The binder covered a surface of a SnoaL-like domain-containing protein from an unclassified Novosphingobium that comprised aromatic and acidic side chains on helices, a short stretch of strand, and loops bearing prolines and polar residues.

Target sequence: MPAAALAADPVSPPPAAAPAGSQAAMLTSPDPQLASNKKLVFDFWRVVIEAQNLDRAGDFLAEDYLQHNPNVPTGRAGFVRFFTPYAHASAPVAEIRGGLISITAERDIVVLAFARQMPGKTPQDKPFTTTAFDMFRVKDGRIVEHWDGDVPR

Starting minibinder, 66 residues: MKNPAMAFVEELFYSEEEGRYMARIRVNYRQDGEDVARELVVPVEDVDFESHLNPPIVDIDRVLSR

Predicted complex (target, then binder):
Amino acid sequence: MPAAALAADPVSPPPAAAPAGSQAAMLTSPDPQLASNKKLVFDFWRVVIEAQNLDRAGDFLAEDYLQHNPNVPTGRAGFVRFFTPYAHASAPVAEIRGGLISITAERDIVVLAFARQMPGKTPQDKPFTTTAFDMFRVKDGRIVEHWDGDVPR
Amino acid sequence: MKNPAMAFVEELFYSEEEGRYMARIRVNYRQDGEDVARELVVPVEDVDFESHLNPPIVDIDRVLSR
Repeated sequence: MPAAALAADPVSPPPAAAPAGSQAAMLTSPDPQLASNKKLVFDFWRVVIEAQNLDRAGDFLAEDYLQHNPNVPTGRAGFVRFFTPYAHASAPVAEIRGGLISITAERDIVVLAFARQMPGKTPQDKPFTTTAFDMFRVKDGRIVEHWDGDVPR
Repeated sequence: MKNPAMAFVEELFYSEEEGRYMARIRVNYRQDGEDVARELVVPVEDVDFESHLNPPIVDIDRVLSR
């Protein structure tokens, strides 16, 4: 018996990344504190994550920030140590280049959403689109907590 | 992997020439004492999506030798 009620169609929609130049609008809020929180996380992502300027981590991460990704150590020093073997700094660019869909902020939380393409099981299989989320807590102009959807390896 | 680098995946696409899916990636690496950033097109299997790093990683020596 087919399990049609338990299976979904395999077709994924195309990536929904925002149009070029639209990130300025994502950064706005009628609440100045929320706009400031968005800007902090946006700048962290483009400078430290995408441009891999790990020496700038202290501009954004609190020293004792709490990391909820089970594969990444808690604390700013742990973050820097974890990424050092992989990181090669470049000049930051003005926008996030990695498929940003939205920036959402409420109270002390900021969420970035990204469109991601992932490979099929083999190199001949069609890739699919998924969504990645990175959630942050902001306090006193610094990132004090981070979550994502990663699992232990 | 001897020389890992973060690989920001911009696109996975089918190449008729190669008969397989390829990855367009942005990578930063060190060359001749300088930090450089490049876009490369590599076979999708050159990108380690199984590392669970975000972004995934490549061996920079391998992808540059193509």

All structures and effects on binding described here were computed, not measured. Each variant was made from, and compared with, the working design, meaning the best design up to that point.

## F8W and R30L

With F8W and R30L, the modelled interface was essentially unchanged. On the binder's second strand, F8 had rested against target E50; tryptophan also reached target I49 and hydrogen bonded to the backbone of target E50. Position 30, on the third strand, only grazed target H88 either way. The added contacts brought no net benefit, and the starting design was retained.

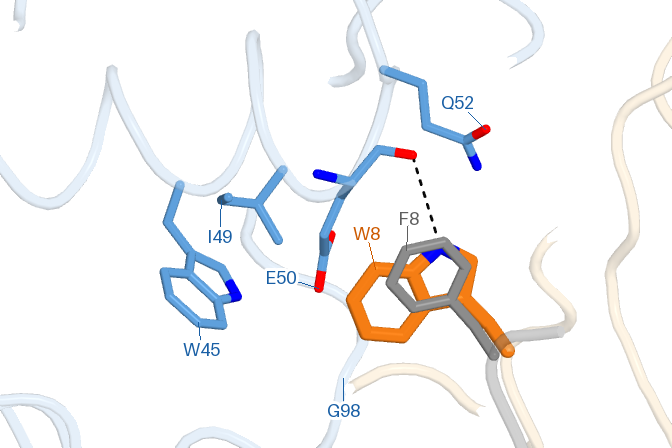
F8W near target I49 and E50, with the old side chain in gray, the new one in orange and target residues in blue. The close-ups each come from a single predicted structure, whose polar contacts are dashed; the text counts only contacts that most of the models share.

## E11K and E45D

The mutations E11K and E45D improved the modelled interface and entered the working design. Their own contacts did not explain this: strand position 11 remained marginal to target Q117, and loop position 45 stayed against target P123. Elsewhere, hydrogen bonds involving backbone appeared between binder G19 and target Q124 and between binder E50 and target R153, suggesting an indirect effect.

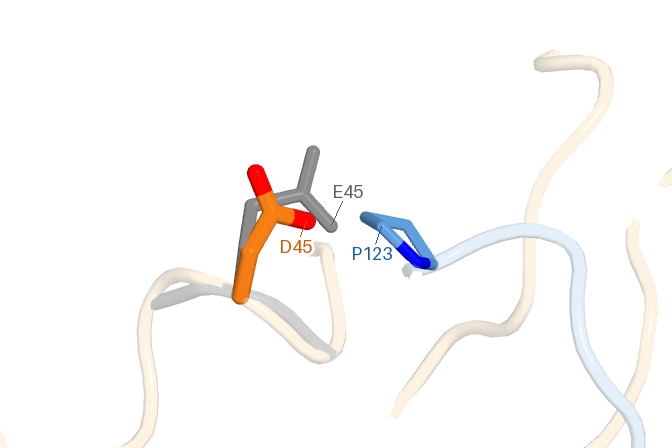
E45D beside target P123.

## L12M, Y21R and D45I

Combining L12M, Y21R and D45I left the modelled interface about the same, and none was kept. On the second strand, methionine preserved leucine's backbone hydrogen bond to target Q117 and similar nonpolar packing. On the third, arginine lost tyrosine's backbone bond to target P123 and touched only target P127, while I45 had no stable partner. Contacts around this target loop thus seemed partly dispensable.

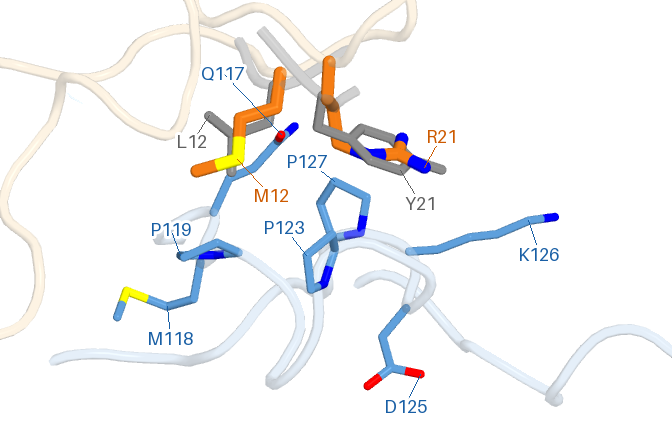
L12M and Y21R with target Q117, M118, P123 and P127.

## D35P and E50S

D35P with E50S made no appreciable difference to the modelled interface and was set aside. Position 35, on the fourth strand, scarcely reached target A89 before or after. Serine in the binder's loop gave up the backbone hydrogen bond with target R153, which apparently contributed little.

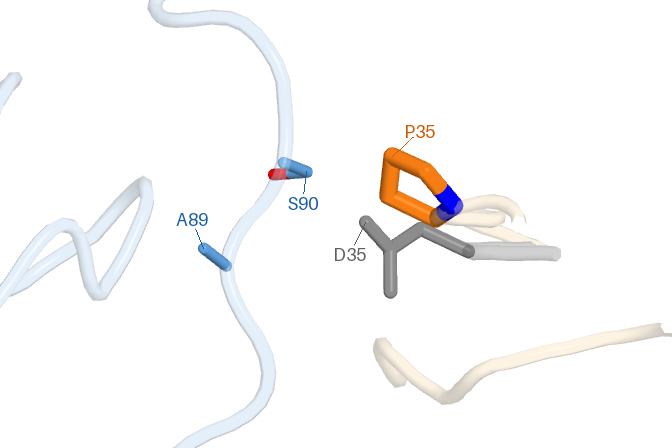
D35P near target A89 and S90.

## Y21F, N28P and N54F

The modelled interface deteriorated with Y21F, N28P and N54F, which were discarded. F21 kept tyrosine's contacts, and loop residue F54 exchanged a hydrogen bond to target R116 for packing. On the third strand, N28 had hydrogen bonded to target S90 and the backbone of target H88. Proline, which cannot donate hydrogen bonds and fits strands poorly, lost these, making it a plausible cause. The backbone bond between binder L12 and target Q117 also disappeared.

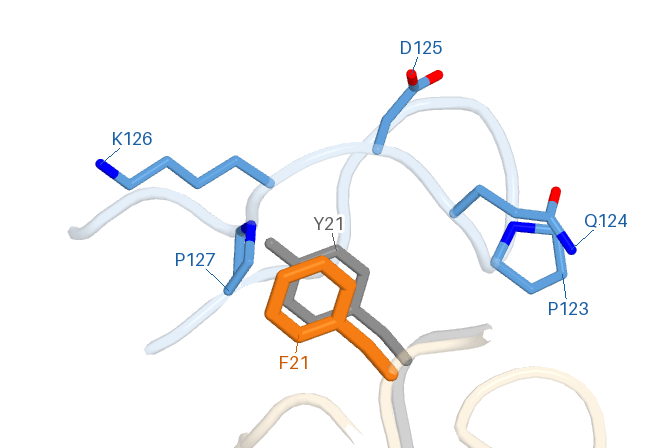
Y21F alongside target P123 to P127.

## P4N and D35V

After P4N and D35V, the modelled interface held level and the working design stood. On the first strand, asparagine lay against target Y86 as proline had, and V35 reached target H88. Any gain may have been offset by the loss of binder H52's hydrogen bond to target D150.

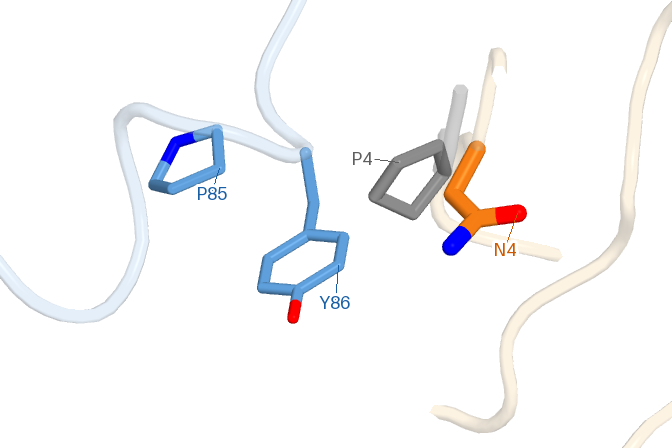
P4N beside target P85 and Y86.

## K11N, N28L and S51N

When K11N, N28L and S51N were introduced, the modelled interface deteriorated, and the variant was dropped. Positions 11 and 51 stayed peripheral, near target Q117 and R153 respectively. Leucine touched target S90 but could not reproduce N28's hydrogen bonds, again suggesting that this site favored a polar amide, although binder H52 also lost its bond to target D150.

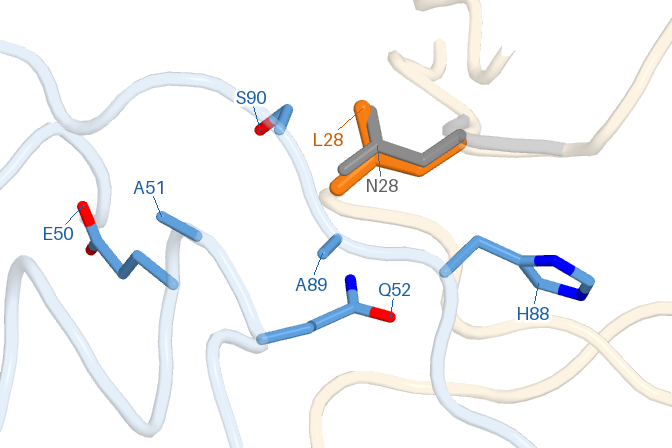
N28L with target Q52, H88 and S90.

## M6L and L53P

The pair M6L and L53P improved the modelled interface and was carried forward. On the first strand, leucine kept methionine's contacts with target Q52 and Y86 but not F83. Loop position 53 left target F82 and Y86 for R153. Binder L12 gained target P119 and binder N28 gained target Q52, while some contacts around target P123 and Q124 were lost. Proline may have stiffened the loop and reseated the binder, but neither mutation was tested alone.

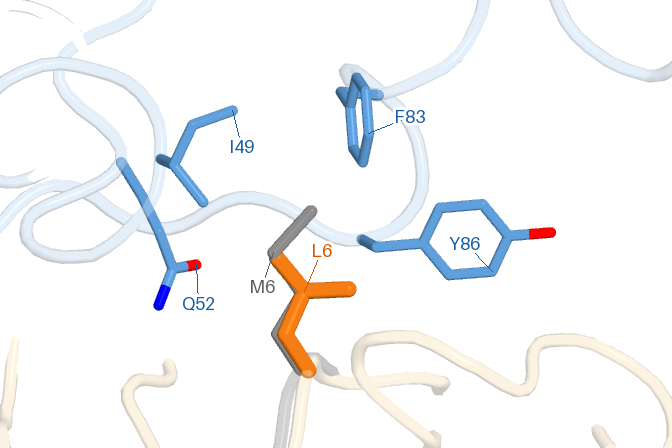
M6L among target Q52, F83 and Y86.

## D45E, F49Y and I57Y

Together, D45E, F49Y and I57Y caused the modelled interface to deteriorate and were rejected. Each position kept its partners: loop residue 45 met target P123, loop residue 49 met target M118 and P119, and fifth-strand residue 57 met target Y86. The contacts offered no clear explanation, though the larger, more polar tyrosines may have suited these nonpolar surfaces less well.

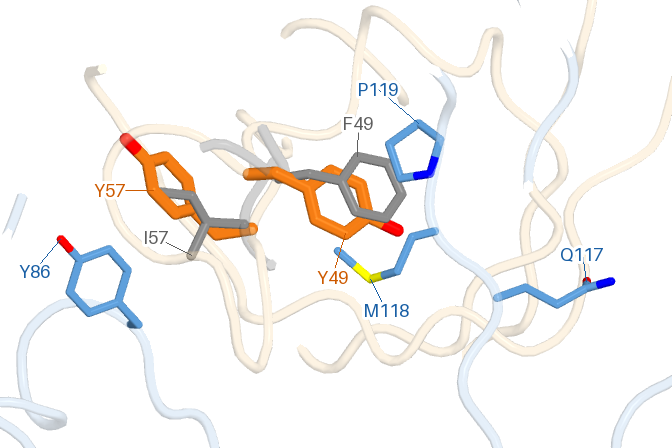
F49Y and I57Y with target Y86, M118 and P119.

## E10R and F49I

In the variant carrying E10R and F49I, the modelled interface deteriorated, so neither was retained. E10, on the second strand, had formed a salt bridge with target R97, whereas the like-charged arginine hardly touched it. Isoleucine still met target M118 and P119, but without a broad ring. Either change could have been responsible.

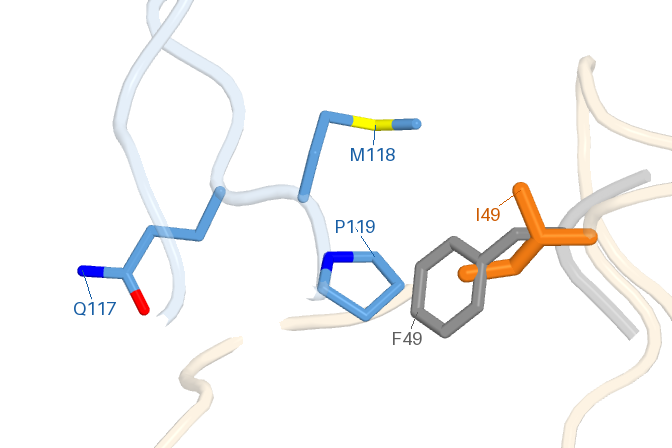
F49I near target Q117, M118 and P119.

## F8I and R26E

With F8I and R26E, the modelled interface deteriorated sharply, and both were abandoned. Isoleucine kept contact with target E50 but lost target I49. R26, on the third strand, had lain against target R97 despite their like charges, and glutamate created a salt bridge there. That seemingly favorable pairing either failed to compensate for the missing ring or carried a cost of its own.

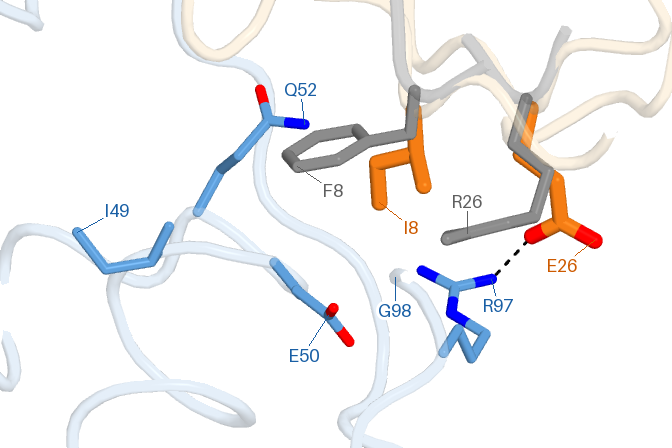
F8I and R26E with target I49, E50 and R97.

## Y21W and D45E

Y21W and D45E yielded a comparable modelled interface and were not adopted. Tryptophan traded contact with target D125 for target V11 and hydrogen bonded to the backbone of target Q124, while residue 45 remained on target P123. This region seemed to accommodate bulk without rewarding it.

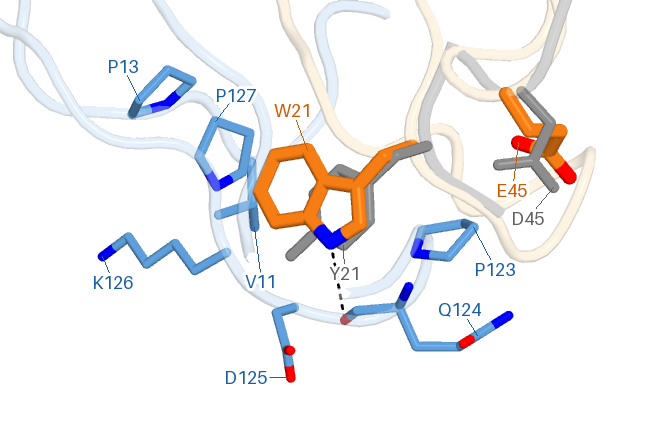
Y21W and D45E with target V11, P123 and Q124.

## L6H, R26M and F49W

Under L6H, R26M and F49W, the modelled interface deteriorated markedly, leaving the working design in place. The mutated positions kept their partners, and H6 added target F83, but binder L12 lost target P119 and binder N28 lost target Q52. A polar histidine among aromatics or an oversized tryptophan may have shifted the binder, although the contacts did not account for so large a decline.

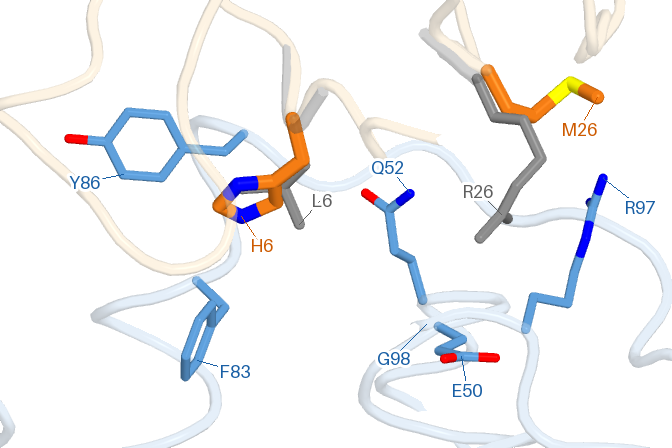
L6H and R26M with target Q52, F83, Y86 and R97.

## Y21N, H52I and N54F

The modelled interface improved with Y21N, H52I and N54F, which joined the working design. N21 packed less widely than tyrosine but hydrogen bonded to the backbone of target P123 and D125. I52 replaced histidine against target F82 and Y86 with a nonpolar surface suited to those rings. F54 gave up the hydrogen bond to target R116 and lay against both it and target W45. Binder L6 also gained a backbone bond to target Y86. Since N54F had earlier appeared in a poorer variant, any benefit from it probably depended on its companions or had been masked there.

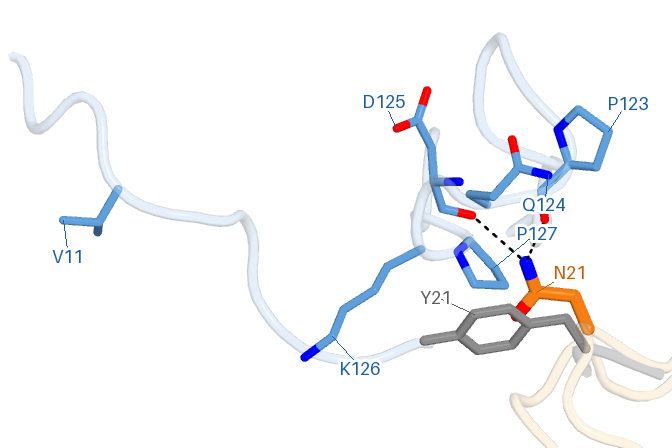
Y21N alongside target P123, D125 and P127.

## L6A, F8H and R26Y

L6A, F8H and R26Y made the modelled interface deteriorate and were not kept. Alanine preserved the backbone bond to target Y86 but lost leucine's packing, and H8 left target I49 and E50 for R97. Y26 stayed against target R97, whose salt bridge with binder E10 disappeared, as did binder N28's bond to target H88. Reduced coverage of the target's helices plausibly contributed.

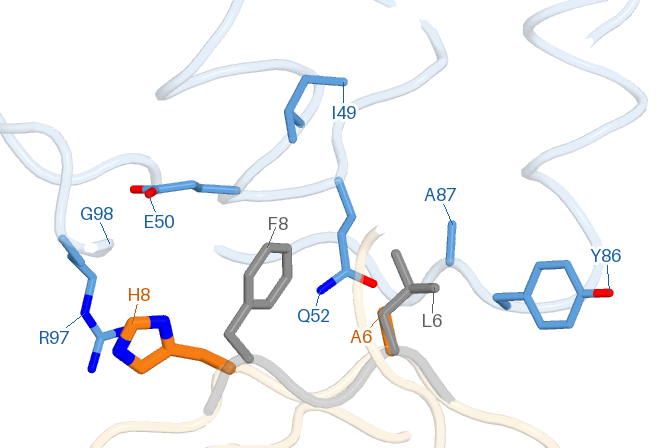
L6A and F8H with target I49, E50, Y86 and R97.

## L12N and Y29L

Following L12N and Y29L, the modelled interface deteriorated, and the variant was discarded. Asparagine hydrogen bonded to the backbone of target Q117 and M118 but surrendered leucine's packing against target Q117, M118 and P119. Third-strand position 29 lost only a glancing contact with target H88, so position 12 seemed the likelier cause, though an effect on the binder's fold remained possible.

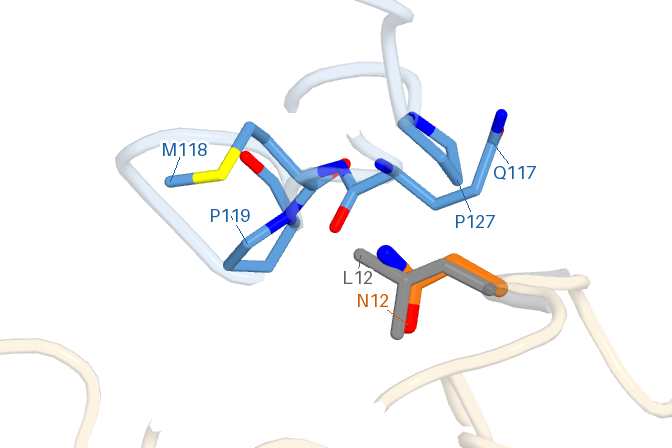
L12N with target Q117, M118, P119 and P127.

## The resulting design

The best design carried M6L, E11K, Y21N, E45D, H52I, L53P and N54F. Its modelled interface was greatly improved over the start and was predicted with confidence.

Final sequence: MKNPALAFVEKLFYSEEEGRNMARIRVNYRQDGEDVARELVVPVDDVDFESIPFPPIVDIDRVLSR

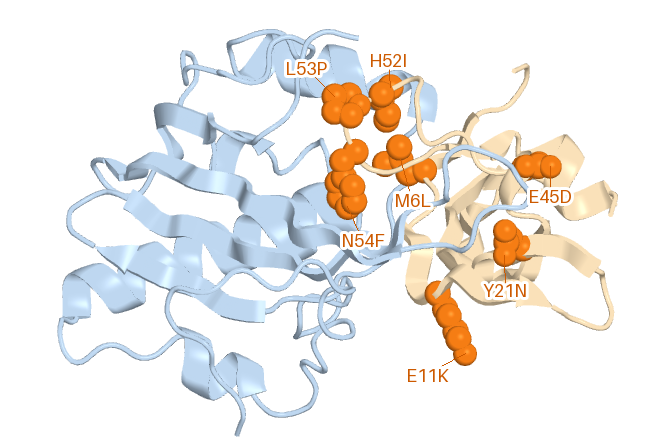
The final complex, with the target in pale blue, the binder in pale orange and side chains differing from the start as orange spheres.

Because mutations always came in groups, preferences at single positions remained inferences. The predictions favored nonpolar cover over the target's helices: binder L6, I52 and I57 around target Y86, F54 against target W45 with P53 beside it in the binder's loop, and a large aromatic at position 8 over target I49 and E50. At target M118 and P119, they favored leucine or methionine at binder position 12 and phenylalanine at 49.

The favored polar residues were binder N28 for hydrogen bonds to target H88 and S90, N21 at the more tolerant loop around target P123, and both E10 and R26 beside target R97. The predictions argued against small or polar residues at binder position 6, smaller ones at 8, a polar one at 12, charge reversal at 10, and replacing N28 or F49. They also favored leaving R26 in place, since despite its apparent charge conflict, every variant that replaced it had a poorer modelled interface.